# Antibody recognition of ribonuclease VapC

The target is ribonuclease VapC from Rhodobacterales.

Target sequence: MIILDTNVLSEVQRPAPDPNVMAWLDAQEPGNLYVTAITAEELLFGAFILPTGDRKTRLVGTIEAMLQDDFAGRILPYDGAASLFYAMRVSRARERGVSIGHADGQIGAIVAAQQAASIATRDTAPFQAMGVGVINPWEYQP

Starting antibody Fv, numbered sequentially along each chain: VH: QVQLVQSGAEVKKPGASVKVSCKAFGYKFTTYGIHWVRQAPGQGLEWVGWIIPSNGNTNYAQKFQGRVTMTRDTSISTAYMELSRLRSDDTAVYYCARRQILVVRFAIWGQGTMVTVSS VL: DIQMTQSPSSVSASVGDRVTIACRASEWEGRKLNWYQQRPGKAPQLLIYAASMLQSGVPSRFSGSGSGTDFTLTINSLQPEDFATYYCQQYGDLRLTFGGGTKLEIK

The two are predicted to dock like this:
């Protein structure tokens, strides 16, 4: 199980995606790729705040289609188990003087609640501080 | 070893229906979408539609709406495309292709199935 | 639906030539465009995705460019195996469409 962070999904939607990220993604079994409800919220919100126009309409449609078509049944909720891991892992990081953003904390907590899961992300530090497995697709060498 | 193997050529009369099969090998069938693309003799490629094998959801090209039905049987890793009320201009090679995740593209294609509609 | 117009419909060229094939979308689609090569009697083969990304195993003499509505496939230093038909395909809409094709023939 590999959970894709928001920045991986955003990269794939860019005009010229990083070739290492694309090569990494092509090497993965799609059934092993998940997203969180937190990431789904971040993508949709980021599109909905754009100025009204054709670009906004197409981006919203793209994100909705991706979530429905590519990740049907693989959008992980933030639930009671995740909330326990959030409290434990974020509080322990805070005791070490590490500040973790609320959304990153929630995403990391969802990852920690899954058995044998890793997160794919460019921003590795908050997830490393939560003690979850981390993959950086931008450093992938085929 | 990843491949899509389609059913054999068919000859049909106008007004009949045809059902083409596409069997998947070497991967987990339910994790990739299946698209159908046709090509009339000497013509270009034309997208027919697609199916999500895990839940059976479909999306069809407007031209085929009401005449095409896409289904699957997950127990035998097989997708189907049925085209009804056949006309002579439905004569084409019909391909299935596997949808890549996130960036919609087709790296894996079936060998094609020739459907001939003649009186 | 987004319509794709390819030009030219055919081109004659020699081994070693540089060839450029154009594809125009009826509506703005960003960079959601793929290029395929098809040899006679064969299924299409993916060359370029996301307008400019080279598919694994495709020779570097193939390149793609463009965004929005205007896209180009360039083949540098044509080889004998490059004589085929080329199609663009958009995925900027829920319903996919292909260009009409460009047949590349040996001169």
């Amino acid at each position: 199980m590999i959970i894709l962070d928001t920045n991986v999904l955003s990269e794939v939607q860019r005009p010229a995606p990083d070739p290492n990220v694309m090569a990494w993604l092509d090497a993965q079994e799609p059934g092993n790729l998940y997203v969180t409800a937190i990431t789904a919220e971040e993508l949709l919100f980021g599109a909905f705040i754009l100025p009204t126009g054709d670009r906004k309409t197409r981006l919203v449609g793209t994100i909705e289609a991706m979530l429905q078509d590519d990740f049907a049944g693989r959008i992980l909720p933030y639930d009671g188990a995740a909330s326990l891991f959030y409290a434990m892992r974020v509080s322990r990081a805070r005791e070490r003087g590490v500040s973790i953003g609320h959304a990153d904390g929630q995403i990391g907590a969802i990852v920690a609640a899954q058995q044998a899961a890793s997160i794919a992300t460019r921003d590795t530090a908050p997830f490393q501080a939560m003690g979850v497995g981390v993959i950086n697709p931008w450093e992938y060498q085929p | 070893q990843v491949q899509l193997v389609q059913s054999g050529a068919e000859v049909k009369k106008p007004g009949a229906s045809v059902k083409v099969s596409c069997k998947a090998f070497g991967y987990k069938f339910t994790t990739y979408g299946i698209h159908w693309v046709r090509q009339a003799p000497g013509q270009g490629l034309e997208w027919v539609g697609w199916i999500i094998p895990s839940n059976g959801n479909t999306n069809y090209a407007q031209k085929f709406q009401g005449r095409v039905t896409m289904t699957r049987d997950t127990s035998i890793s097989t997708a189907y495309m049925e085209l009804s009320r056949l006309r002579s201009d439905d004569t084409a090679v019909y391909y299935c292709a596997r949808r890549q995740i996130l960036v919609v593209r087709f790296a894996i294609w079936g060998q094609g199935t020739m459907v001939t509609v003649s009186s | 639906d987004i319509q794709m117009t390819q030009s030219p419909s055919s081109v004659s060229a020699s081994v070693g030539d540089r060839v450029t094939i154009a594809c125009r979308a009826s509506e703005w689609e960003g960079r959601k465009l793929n290029w395929y090569q098809q040899r006679p009697g064969k299924a299409p083969q993916l060359l370029i995705y996301a307008a400019s990304m080279l598919q694994s195993g495709v020779p570097s003499r193939f390149s793609g460019s463009g965004s929005g509505t205007d896209f180009t496939l360039t083949i540098n230093s044509l080889q004998p195996e490059d004589f085929a038909t080329y199609y663009c395909q958009q995925y900027g809409d829920l319903r996919l469409t292909f260009g009409g094709g460009t047949k590349l023939e040996i001169k």

All interfaces here are predicted, and every change in binding is computed from them rather than measured.

## Heavy-chain CDR3 and the light-chain framework

Round 1 tests heavy-chain V103→S in CDR3, and the predicted effect is neutral. Valine rests against M22 in a target helix, whereas the smaller, polar serine finds no lasting partner. Light-chain M53 also loses touch with target M22. Neither contact appears to contribute much, and the starting design remains the reference, the best design so far.

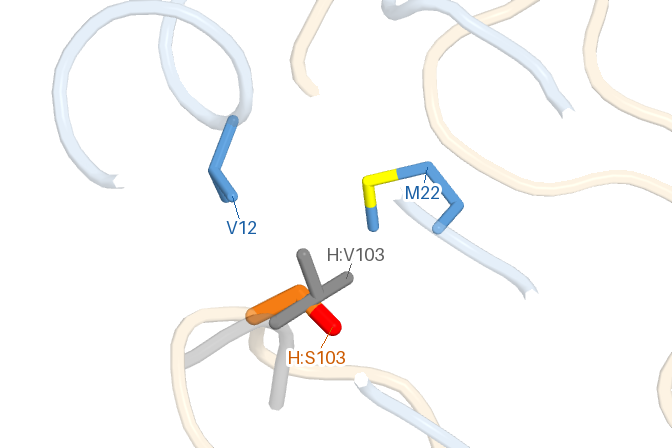
Heavy-chain V103→S beside target V12 and M22, with the old side chain in gray, the new one in orange and target residues in blue. Only one of the repeated predictions is pictured each time, with dashes for its possible hydrogen bonds; the discussion ignores those that don't recur across predictions.

In round 2, the light-chain framework substitution Y49→R has a negative predicted effect. Tyrosine lies against target M22, a pairing of aromatic ring and methionine common in proteins. The arginine variant cannot be placed reliably on the target, so its contacts are unknown. A charged group may be a poor neighbor for methionine, and tyrosine stays.

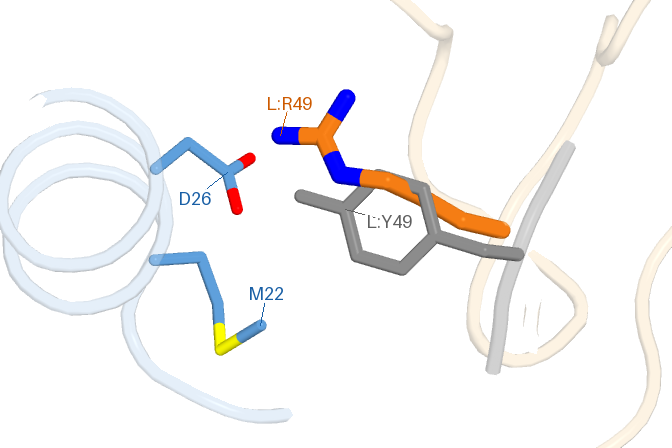
Light-chain Y49→R near target M22 and D26, with the variant laid onto the earlier design's pose.

Heavy-chain L102→M, in CDR3, is predicted to be neutral in round 3. Leucine sits among target L9, V12, L25, M66 and F71, a hydrophobic pocket formed mostly by helices, and makes a backbone hydrogen bond with target D70. Methionine keeps all of this except the L9 contact, while light-chain M53 parts from target M22. A flexible nonpolar side chain of similar size seems an adequate replacement, but the reference keeps leucine.

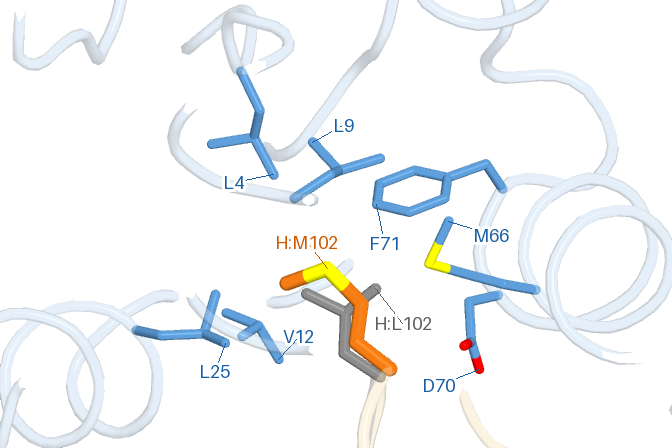
Heavy-chain L102→M among target L9, V12, L25, M66, D70 and F71.

Round 4 tries heavy-chain L102→N, with a negative predicted effect. The leucine's well-defined fit gives way to an uncertain binding arrangement. Asparagine is close to leucine in size, so polarity is the likely cause: an amide must shed water to enter a pocket that offers few hydrogen bonds in return. The substitution is dropped.

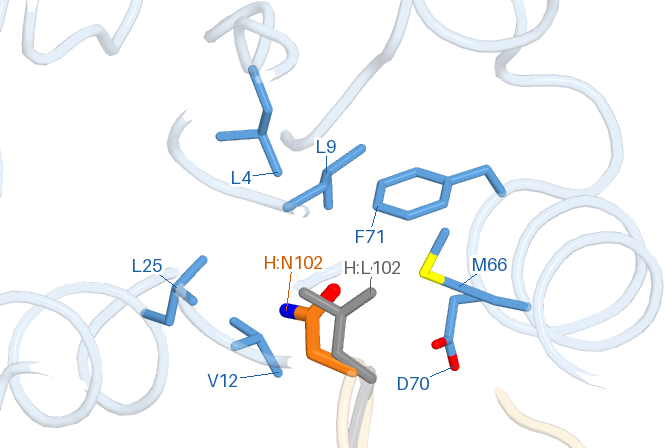
Heavy-chain L102→N with target L9, V12, L25, M66 and F71.

Round 5 moves one residue along the loop to heavy-chain I101→F, and the predicted effect is positive. Isoleucine touches target P30, D70 and F71. Phenylalanine keeps these and reaches target L33, while heavy-chain L102 now also leans on target D70. The larger, flat ring probably fills this mostly nonpolar space more completely. The F101 variant becomes the reference.

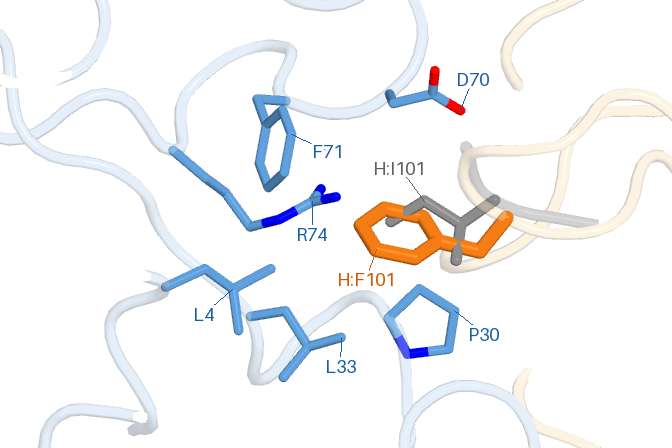
Heavy-chain I101→F with target P30, L33, D70 and F71.

For heavy-chain F101→R in round 6, the predicted effect is strongly negative. The ring lies against target P30, L33, D70 and F71, but arginine yields no dependable model of the complex. Although D70 could in principle pair with a positive charge, the cost of burying that charge among nonpolar residues plausibly dominates. Phenylalanine is retained.

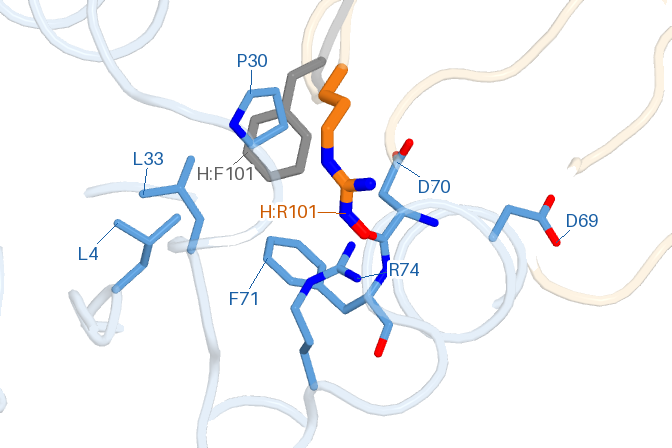
Heavy-chain F101→R with target P30, L33, D69, D70, F71 and R74.

## Heavy-chain CDR2

The predicted effect of heavy-chain N55→V in round 7 is neutral. This CDR2 asparagine only grazes A72 in a target loop, and valine does the same. With so little surface involved, the choice between polar and nonpolar seems to matter little, and the reference is unchanged.

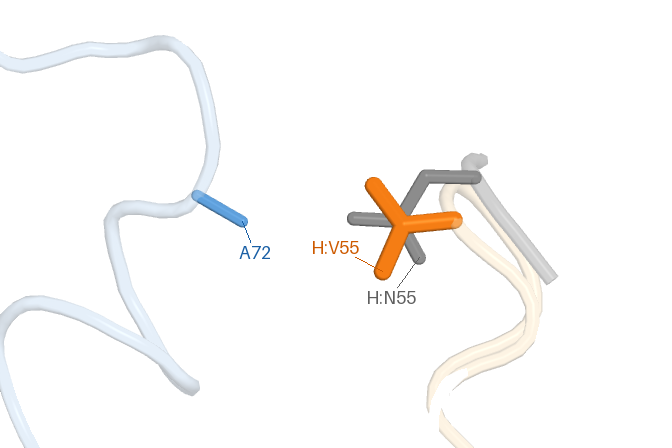
Heavy-chain N55→V beside target A72.

## The hydrophobic pocket and target M22

Round 8 introduces heavy-chain L102→W, which has a large negative predicted effect. Leucine fits among target L9, V12, L25, M66, D70 and F71, whereas the tryptophan variant has no reliable placement. Since methionine is tolerated and asparagine is disfavored, the pocket appears to select for size as well as hydrophobicity. The rigid double ring is probably too bulky, and leucine stays.

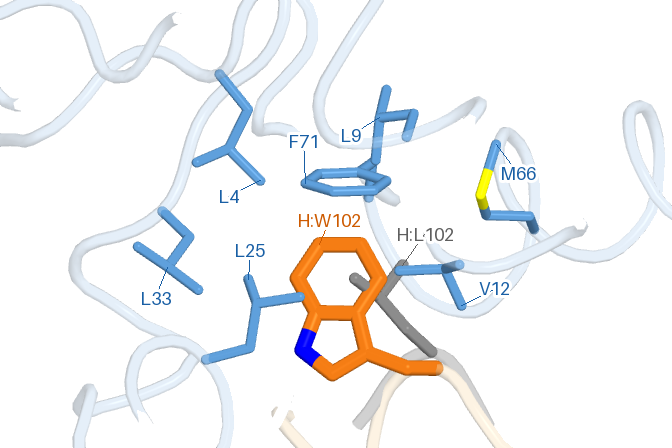
Heavy-chain L102→W among target L9, V12, L25, L33, M66 and F71.

Round 9 applies light-chain Y49→R to the reference carrying heavy-chain F101, and the predicted effect is negative. Here tyrosine only brushes target M22, and arginine makes no persistent contact. The loss of so faint a contact does not fully explain the result, but arginine is disfavored in both backgrounds and is not kept.

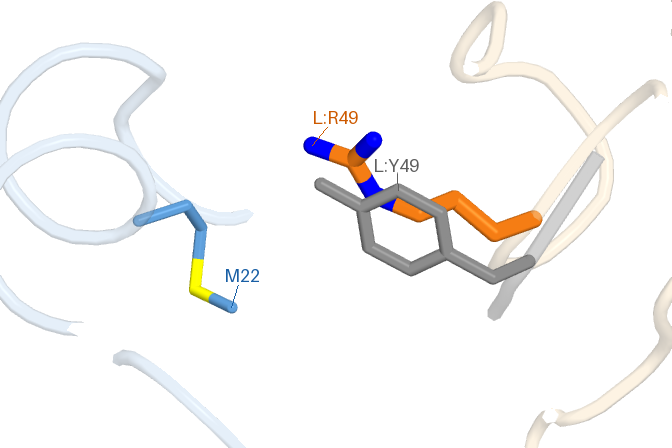
Light-chain Y49→R beside target M22.

Heavy-chain L102→N, tested on this same reference in round 10, gives a negative predicted effect. This time the contacts can be read: of all the leucine's partners, asparagine keeps only target V12, and the backbone hydrogen bond with target D70 disappears. Light-chain R31 gains a contact with target A16, evidently too little to compensate. The pattern supports the inference that an amide is ill suited to the pocket, and the reference stands.

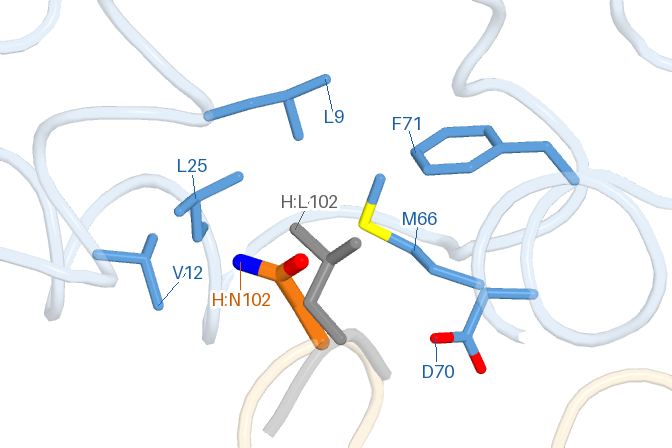
Heavy-chain L102→N with target L9, V12, L25, M66, D70 and F71.

## Light-chain CDR3 and CDR2

In round 11, light-chain D93→F in CDR3 has a strongly positive predicted effect. Aspartate scarcely reaches R58 in a target helix and forms no salt bridge with it, despite their opposite charges. Phenylalanine settles against that arginine. An aromatic ring can cover arginine's aliphatic stem or attract its charged end through a cation–π interaction, and either could contribute here.

Elsewhere, heavy-chain F101 gains a contact with target L25, and heavy-chain L102 loses its backbone hydrogen bond with target D70, so the effect may not be wholly local. This variant becomes the reference.

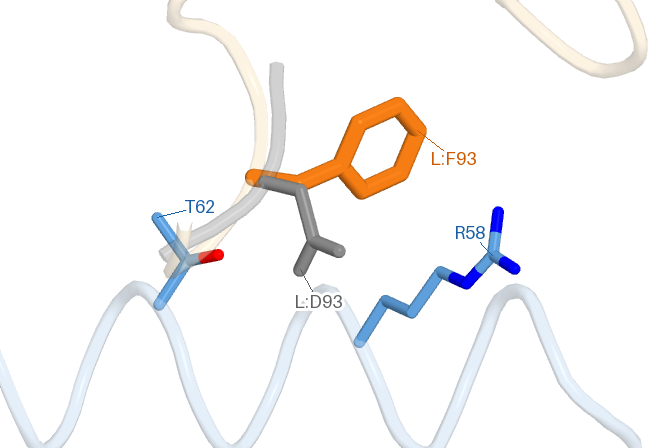
Light-chain D93→F near target R58 and T62, with the old binder laid onto the new pose.

Round 12 makes the light-chain CDR2 substitution A50→G, with a neutral predicted effect. Alanine rests on P17 in a target loop, while glycine, lacking the methyl group, only skims target P15. The backbone hydrogen bond between heavy-chain L102 and target D70 returns. These changes may cancel, or each may be minor, and the reference keeps alanine.

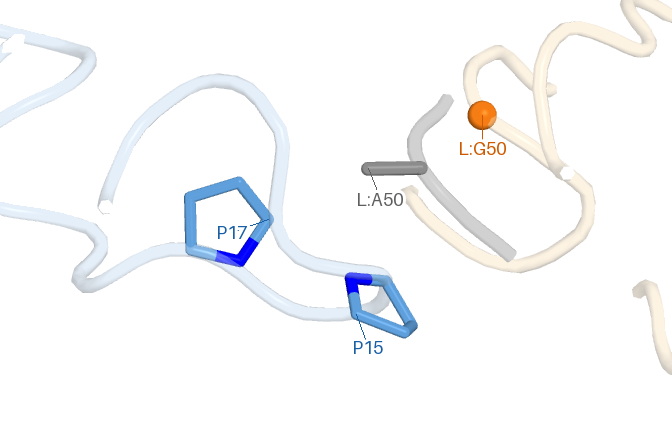
Light-chain A50→G beside target P15 and P17.

## The target loop around P30

Heavy-chain T31→D, in CDR1, has a positive predicted effect in round 13. In the reference, threonine hydrogen-bonds to target E29 and touches target P30. Aspartate keeps the P30 contact and bonds instead to the backbone of target G31, although this puts its negative charge close to that of E29. A carboxylate is a good acceptor for a backbone NH, and that bond may outweigh the repulsion. The substitution is carried forward.

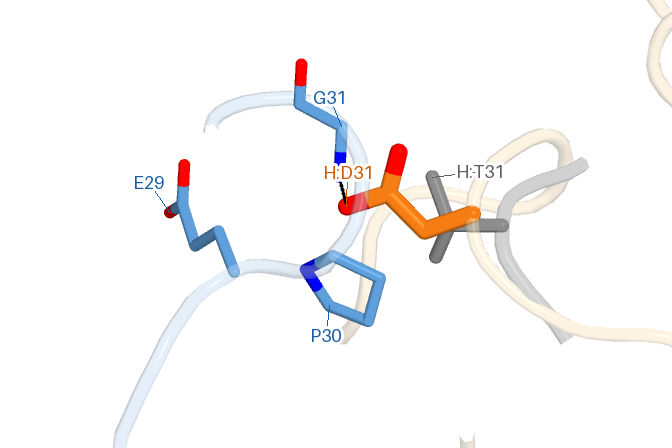
Heavy-chain T31→D beside target E29, P30 and G31.

Round 14 tests heavy-chain F101→Y, and the predicted effect is strongly negative. Phenylalanine contacts target L25, P30, L33, D70 and F71, of which tyrosine retains only P30 and L33. Light-chain M53 also loses target A16 and P17, and heavy-chain D31 is no longer close to target E29, suggesting a wider shift of the antibody. Tyrosine adds only a hydroxyl, so the site probably lacks either the room or a hydrogen-bond partner for it. The reference keeps phenylalanine.

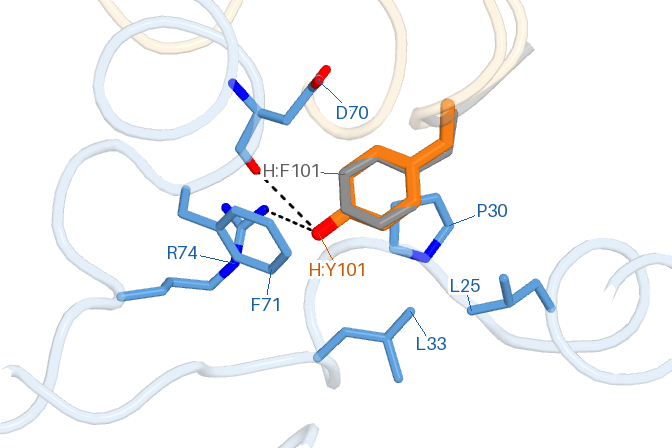
Heavy-chain F101→Y with target L25, P30, L33, D70 and F71.

## Light-chain CDR1

For light-chain R31→S in round 15, the predicted effect is positive. Both arginine and serine lie against P15 in a target loop, so the contacts do not explain the gain. One possibility is that serine makes the same contact without the cost of confining a long, charged side chain. Serine is adopted.

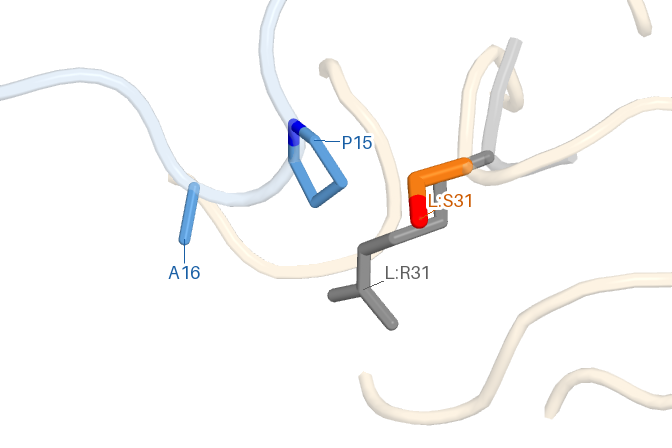
Light-chain R31→S beside target P15 and A16.

## The interface as a whole

The best design of the series combines heavy-chain T31→D and I101→F with light-chain R31→S and D93→F. Relative to the start, the predicted effect is strongly positive, and the interface is modelled with confidence.

Final design: VH: QVQLVQSGAEVKKPGASVKVSCKAFGYKFTDYGIHWVRQAPGQGLEWVGWIIPSNGNTNYAQKFQGRVTMTRDTSISTAYMELSRLRSDDTAVYYCARRQFLVVRFAIWGQGTMVTVSS VL: DIQMTQSPSSVSASVGDRVTIACRASEWEGSKLNWYQQRPGKAPQLLIYAASMLQSGVPSRFSGSGSGTDFTLTINSLQPEDFATYYCQQYGFLRLTFGGGTKLEIK

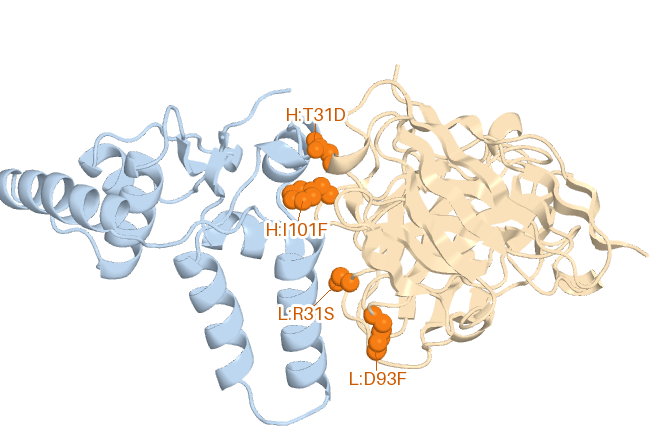
The whole final complex, with the target in pale blue, the binder in pale orange and the side chains that differ from the start as orange spheres.

The predictions favor a hydrophobic core supplied by heavy-chain CDR3. Position 101 does best with phenylalanine, which spans target L25, P30, L33, D70 and F71. Position 102 calls for a medium-sized nonpolar side chain, leucine or methionine, in the pocket lined by target V12, L25, M66 and F71.

Around this core, they favor phenylalanine at light-chain 93 against target R58, aspartate at heavy-chain 31 bonding to the backbone of target G31, and serine over arginine at light-chain 31. Heavy-chain R105 forms a salt bridge with target D26, and heavy-chain W50 and I52 lie against target D69, in both the starting and final models, though no round tests their importance. Heavy-chain 55 and 103 and light-chain 50 each tolerate the one substitution tried.

The choices to avoid, according to the predictions, are arginine at light-chain 49, a charged or hydroxyl-bearing side chain such as arginine or tyrosine at heavy-chain 101, and a polar or oversized one such as asparagine or tryptophan at heavy-chain 102.